Designing a nanobody against ribosomal protein bL21

Target, bacterial large ribosomal subunit protein bL21: MATKKKEITTAVAVIELGGKQFIVKEGDKVESEKLAAKEGDTITVKEVLLVNDGVETKVGTPYIEGASVSLKYDREALGEKVEIRKYKAKSRYRRTTGHRQTKSHLTVTGISLK

Starting nanobody (both chains are numbered sequentially, with no antibody scheme): QVQLVESGGGLVQAGGSLRLSCAASGLSVSRGNMAWFRRAPGKEREFVAAILADIDFTYYADSVKGRFTISRDHAKNTVSLQMNSLRPEDTAVYYCAADARSSSAMSIGPRGLDYWGQGTRVTVSA

Every structure and outcome here comes from computational prediction of the binding interface, and none has been measured.

1. Problem: The binder's Phe57 rests against target Val12, Leu50 and Asn52, while its Ser104 only grazes target Asp28 and Lys29. Is predicted binding gained or reduced with F57Y and S104G? Solution: Reduced, so the starting design stays. The variant cannot be placed reliably on the target. An added hydroxyl may suit the largely nonpolar patch poorly, or glycine may loosen CDR3, but the two effects cannot be separated.

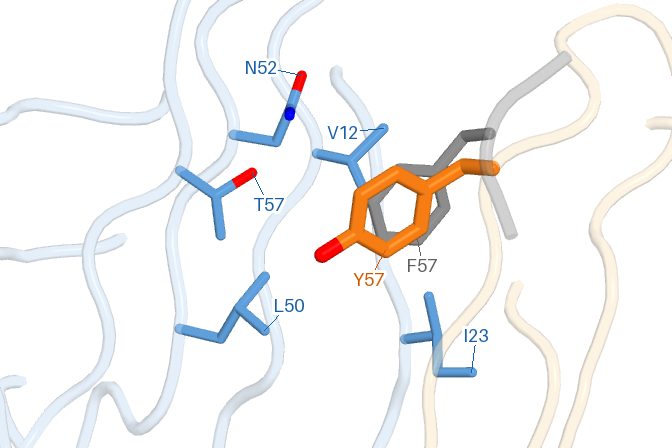
F57Y, with the old side chain in gray, the new one in orange, and target residues including Val12, Leu50 and Asn52 in blue. Dashes in these pictures mark polar contacts in a single prediction; the description keeps to bonds found in a majority of the models.

2. Problem: Gly109, in the binder's CDR3, lightly brushes target Gln21. What does G109D do to predicted affinity? Solution: It raises it greatly, and this becomes the best design so far. Asp109 lies against target Lys20, where a negative side chain probably benefits from the lysine's positive charge.

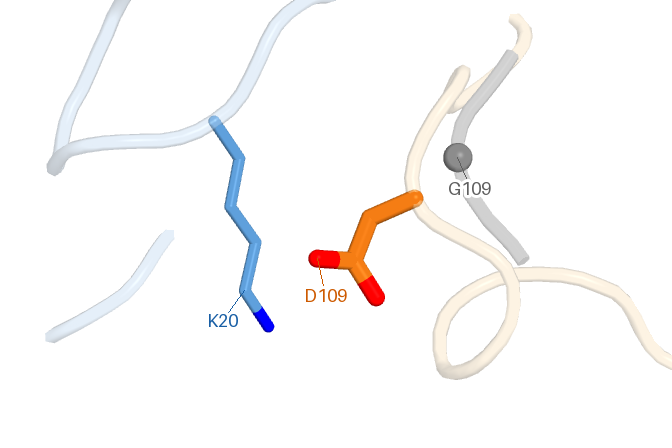
G109D beside target Lys20.

3. Problem: The binder's Met106 touches target Ile23, and their backbones share a hydrogen bond. What is your call on M106Y: keep, cut, or indifferent? Solution: Cut; predicted binding is far worse. Tyr106 retains both interactions, so the contacts do not explain the loss. Perhaps a rigid ring fits less easily than flexible methionine.

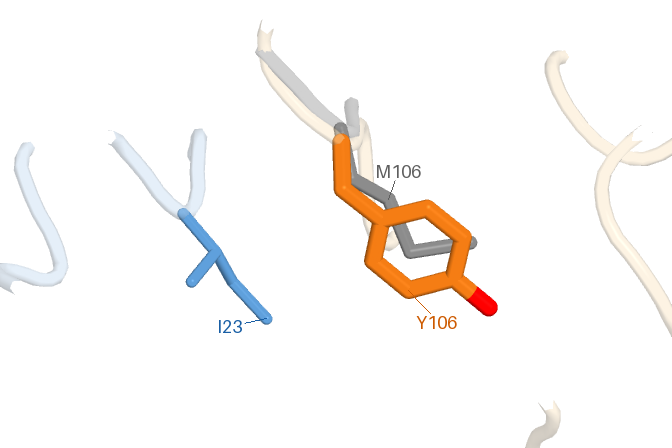
M106Y beside target Ile23.

4. Problem: The binder's Ile55, in CDR2, skims target Val12 and Lys25, and its Leu113 has no consistent partner on the target. Is modelled binding gained or reduced with I55E and L113M? Solution: Reduced, and neither is kept. Glu55 forms a salt bridge with target Lys25, but binder Leu52 loses its contact with that lysine, and Met113 remains unengaged. The new charge pair may not repay the lost packing, although either mutation could be responsible.

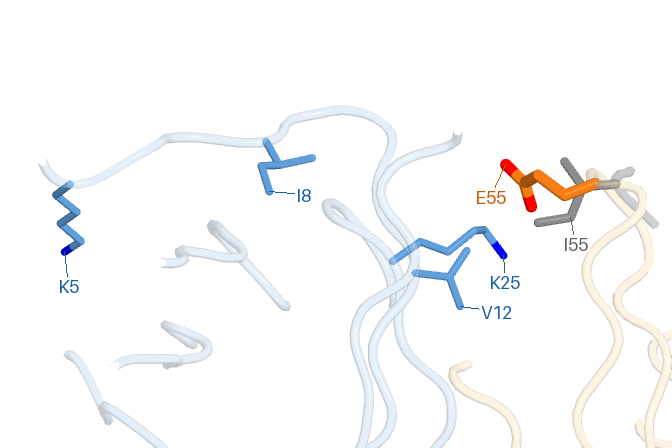
I55E with target Lys5, Ile8, Val12 and Lys25.

5. Problem: Ala105, in the binder's CDR3, touches target Phe22 and pairs its backbone with that of target Lys29. What does A105W do to computed affinity? Solution: It raises it, giving a new best design so far. Trp105 spreads across target Phe22, Val24, Asp28, Lys29, Val30 and Glu31, and hydrogen-bonds to the Lys29 backbone. Target Lys25 gains a salt bridge with binder Asp54 and hydrogen bonds with binder Ser104, while parting from binder Leu52. Binder Ser103 loses its backbone bond to target Lys29. The gain could come from the broad ring, the shifted neighbors, or both.

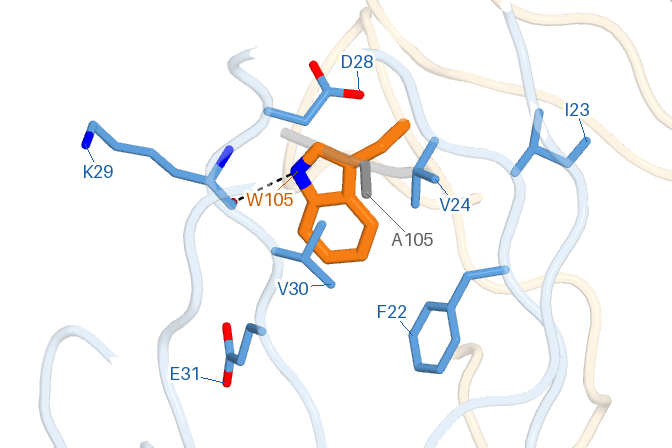
A105W with target Phe22 to Val24 and Asp28 to Glu31.

6. Problem: The binder's Phe57, in CDR2, now covers target Val12, Ile23, Leu50 and Asn52. Give me a call on F57V: keep, cut, or indifferent? Solution: Cut; predicted binding worsens sharply, and no dependable bound arrangement emerges. Valine is hydrophobic, but probably too short to span the patch beneath the ring.

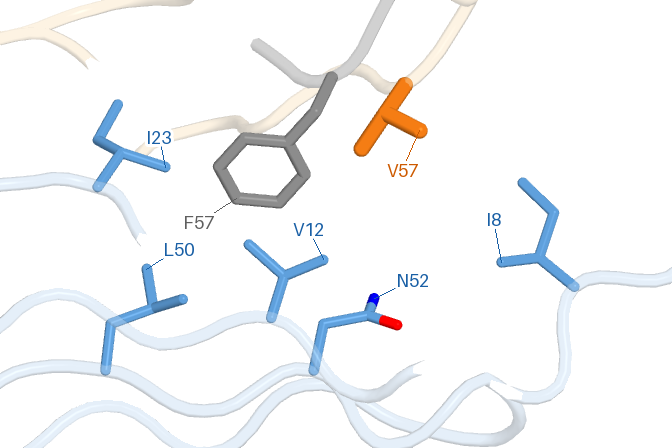
F57V with target Ile8, Val12, Ile23, Leu50 and Asn52.

7. Problem: Take the binder's Phe57 again, on the same target patch. Is predicted binding gained or reduced with F57M? Solution: Greatly reduced, so phenylalanine stays. The binder's placement is again uncertain. Methionine reaches farther than valine, which suggests that the patch needs the ring's flat shape as well as nonpolar length.

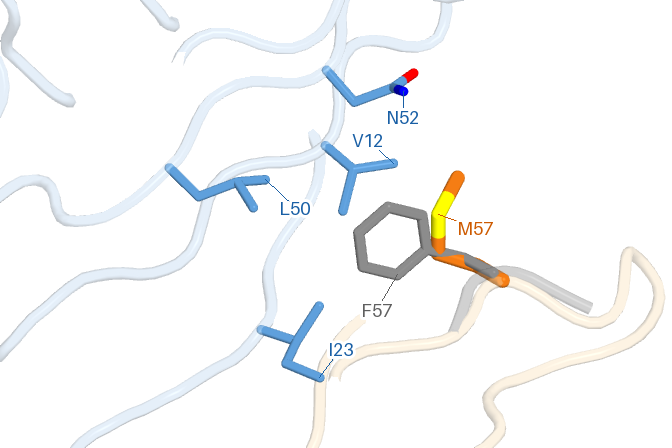
F57M laid onto the earlier design's pose, with target Val12, Ile23, Leu50 and Asn52.

8. Problem: The binder's Met106 still lies against target Ile23, bonded backbone to backbone. What does M106D do to expected affinity? Solution: It lowers it steeply, and the mutation is dropped. There is no trustworthy model of the new contacts. A charge beside nonpolar Ile23 would plausibly pay for shedding water without receiving a partner in return.

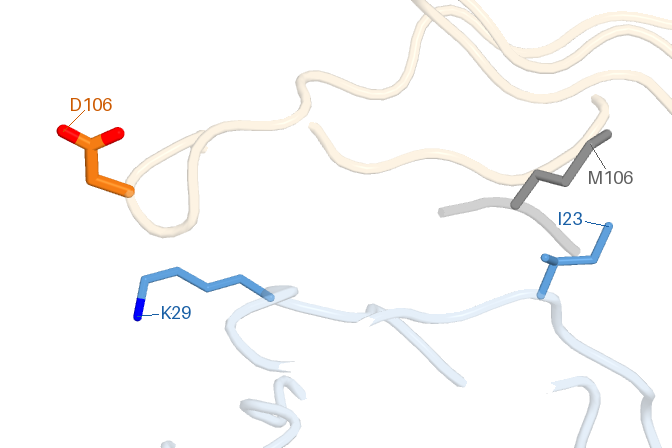
M106D laid onto the earlier design's pose, with target Ile23 and Lys29.

9. Problem: The binder's Ile108 pairs its backbone with that of target Gln21 and touches both Gln21 and Ile23. Its Arg111 lies against target Lys20. Your call on I108L with R111S: keep, cut, or indifferent? Solution: Keep; predicted binding improves, making this the best design so far. Leu108 preserves the isoleucine's contacts, while target Lys20 gains a hydrogen bond with Ser111 and a salt bridge with binder Asp109. Binder Tyr59 and Met106 give up their packing against target Ile23. Removing a positive charge beside the lysine may help, but neither mutation is tested alone.

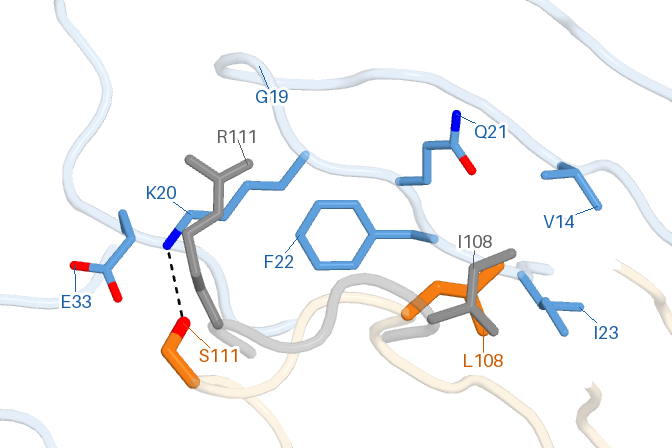
I108L and R111S with target residues including Lys20, Gln21 and Ile23.

10. Problem: Ala100, in the binder's CDR3, makes no lasting contact with the target. Is computed binding gained or reduced with A100G? Solution: Neither; it is about the same, and alanine stays. Glycine finds no partner either, so the missing methyl group probably matters little to the interface.

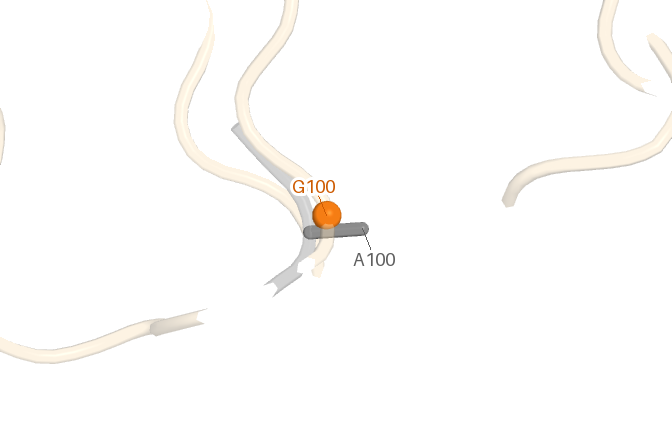
A100G, with no target residue close enough to be drawn.

11. Problem: The binder's Leu52, in CDR2, touches target Ile23, and its Ser107, in CDR3, touches target Phe22. What do L52Y and S107L do to predicted affinity? Solution: They lower it greatly, and both are discarded. Tyr52 holds on to target Ile23 and hydrogen-bonds to target Asp28, while Leu107 switches to Ile23 and binder Ile55 meets target Val12. However, binder Ser104 loses its hydrogen bonds to target Lys25 and Asp28, and binder Trp105 leaves target Val24. One or both larger side chains may crowd their neighbors.

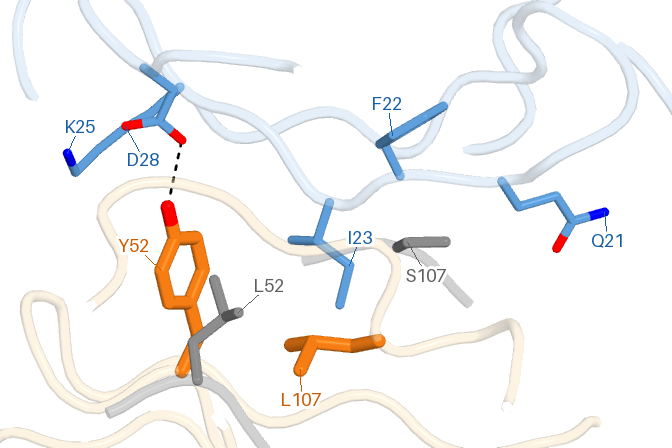
L52Y and S107L with target Gln21, Phe22, Ile23, Lys25 and Asp28.

12. Problem: The binder's Tyr59 sits on target Val14 and Leu50, and its Leu52 on target Ile23. What is your call on L52Y with Y59R: keep, cut, or indifferent? Solution: Cut; modelled binding is much worse, with no convincing placement of the binder. Arginine may be a poor match for this nonpolar surface, but L52Y appears in the previous loss too and could contribute.

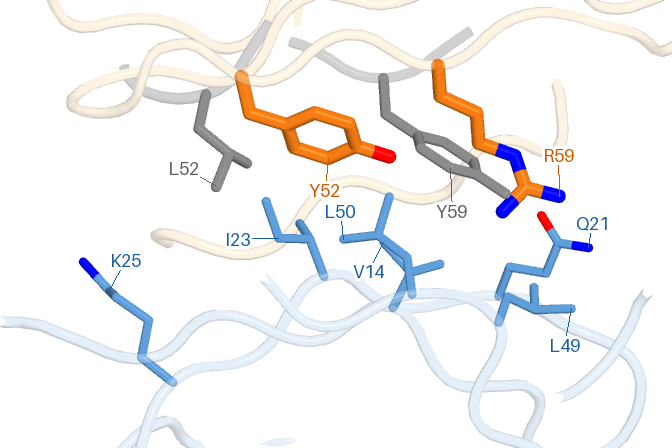
Y59R and L52Y with target residues including Val14, Ile23 and Leu50.

13. Problem: The binder's Trp105 covers target Phe22, Val24 and Asp28 to Glu31, and bonds to the Lys29 backbone. Is predicted binding gained or reduced with W105A? Solution: Neither; it is essentially unchanged, and tryptophan is carried forward. Ala105 touches target Phe22 and Val30, and both it and binder Ser103 pair with the backbone of target Lys29. Binder Tyr59 regains target Ile23, while binder Ser104 loses its bonds to target Lys25 and Asp28. Backbone pairing may offset the lost ring. Since tryptophan helps in design 5, its value seems to depend on the surrounding sequence, which now includes I108L and R111S.

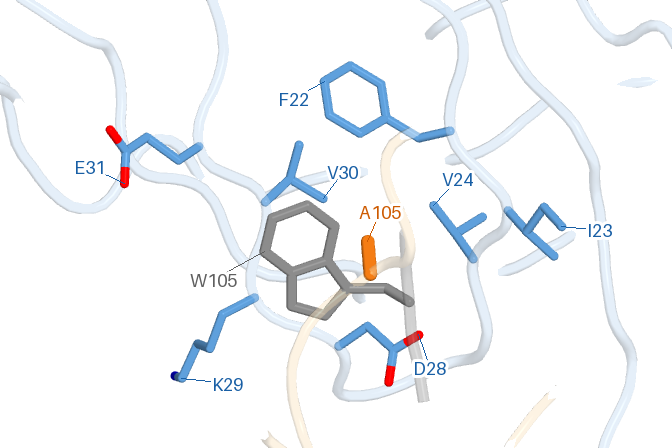
W105A with target Phe22 to Val24 and Asp28 to Glu31.

14. Problem: The binder's Phe57 covers target Val12, Ile23, Leu50 and Asn52. Its Leu108 touches target Gln21 and Ile23, with a backbone bond to Gln21. What do F57L and L108N do to computed affinity? Solution: They lower it sharply, and neither is kept. The complex is too uncertain to read contacts from. Losing the ring, placing a polar amide beside target Ile23, or both could account for this.

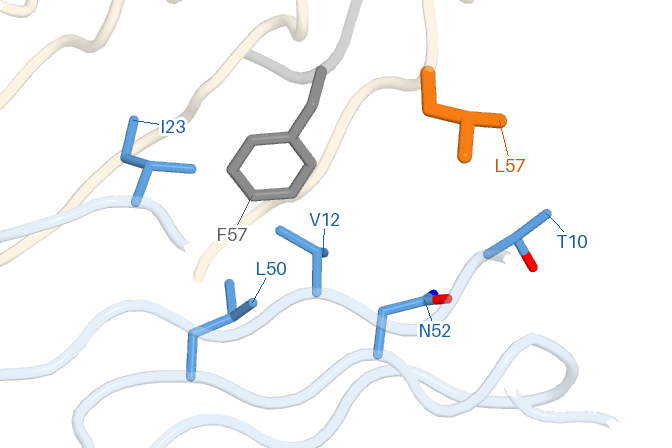
F57L with target Thr10, Val12, Ile23, Leu50 and Asn52.

15. Problem: Consider the binder's Leu108 alone, against target Gln21 and Ile23. Give me a call on L108T: keep, cut, or indifferent? Solution: Cut; predicted binding falls a long way. Thr108 keeps the old contacts, and both it and binder Ser107 add hydrogen bonds to target Gln21. Binder Tyr59 reaches target Ile23, but binder Asp54 loses its salt bridge with target Lys25. The added hydrogen bonds apparently cannot make up for that loss and the smaller nonpolar surface.

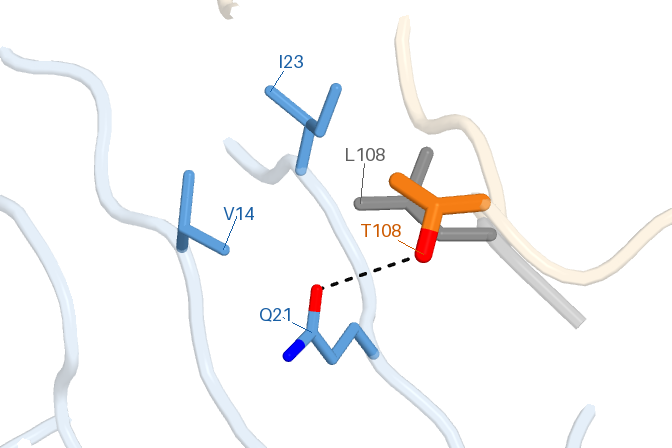
L108T with target Val14, Gln21 and Ile23.

16. Problem: Tyr59, in the binder's CDR2, rests on target Val14 and Leu50. Is expected binding gained or reduced with Y59I? Solution: Greatly reduced, so tyrosine stays. Ile59 keeps both partners, and it and binder Met106 now pack against target Ile23, so the contacts alone do not explain the result. A flat ring may fit this surface more closely than a branched chain.

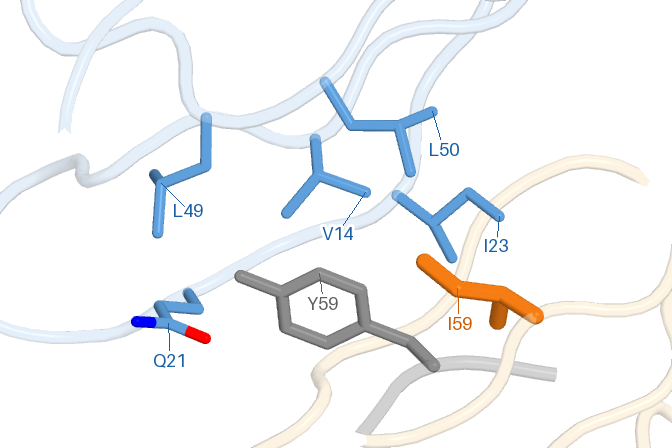
Y59I with target Val14, Gln21, Ile23, Leu49 and Leu50.

The best design overall is design 9, which carries A105W, I108L, G109D and R111S and is predicted to bind far better than the start.

Its sequence: QVQLVESGGGLVQAGGSLRLSCAASGLSVSRGNMAWFRRAPGKEREFVAAILADIDFTYYADSVKGRFTISRDHAKNTVSLQMNSLRPEDTAVYYCAADARSSSWMSLDPSGLDYWGQGTRVTVSA

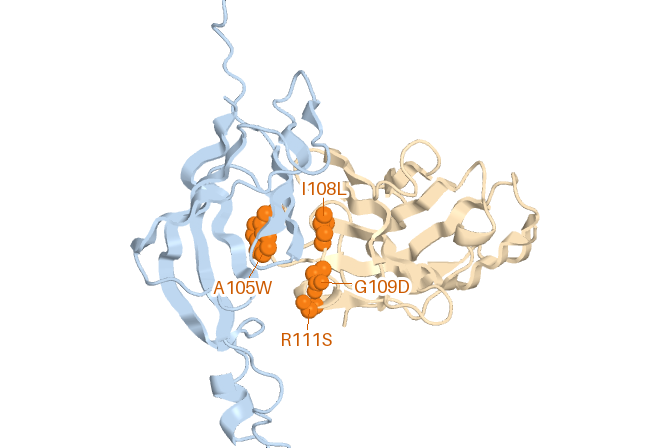
The final complex, with the target in pale blue, the binder in pale orange, and side chains that differ from the start as orange spheres.

What does this target want from a binder? The predictions favor a CDR3 whose backbone pairs with the target strand at Gln21 and Ile23, using methionine at binder position 106 and a sizeable nonpolar side chain, such as leucine, at 108. Beside target Lys20 they favor aspartate at binder position 109, the clearest single gain, and serine at 111, though serine is only tested together with Leu108. At binder position 105, tryptophan helps in one setting, but alanine does about as well in the final one.

In CDR2, the predictions favor the aromatic rings of Phe57 and Tyr59 over the target's nonpolar patch of Val12, Val14, Ile23 and Leu50. On the binder, they disfavor trading those rings for aliphatic chains, placing tyrosine or aspartate at 106, making 108 small and polar, and enlarging 52 and 107 together. A new hydrogen bond or salt bridge does not ensure better predicted binding, particularly when neighboring contacts are lost along the way.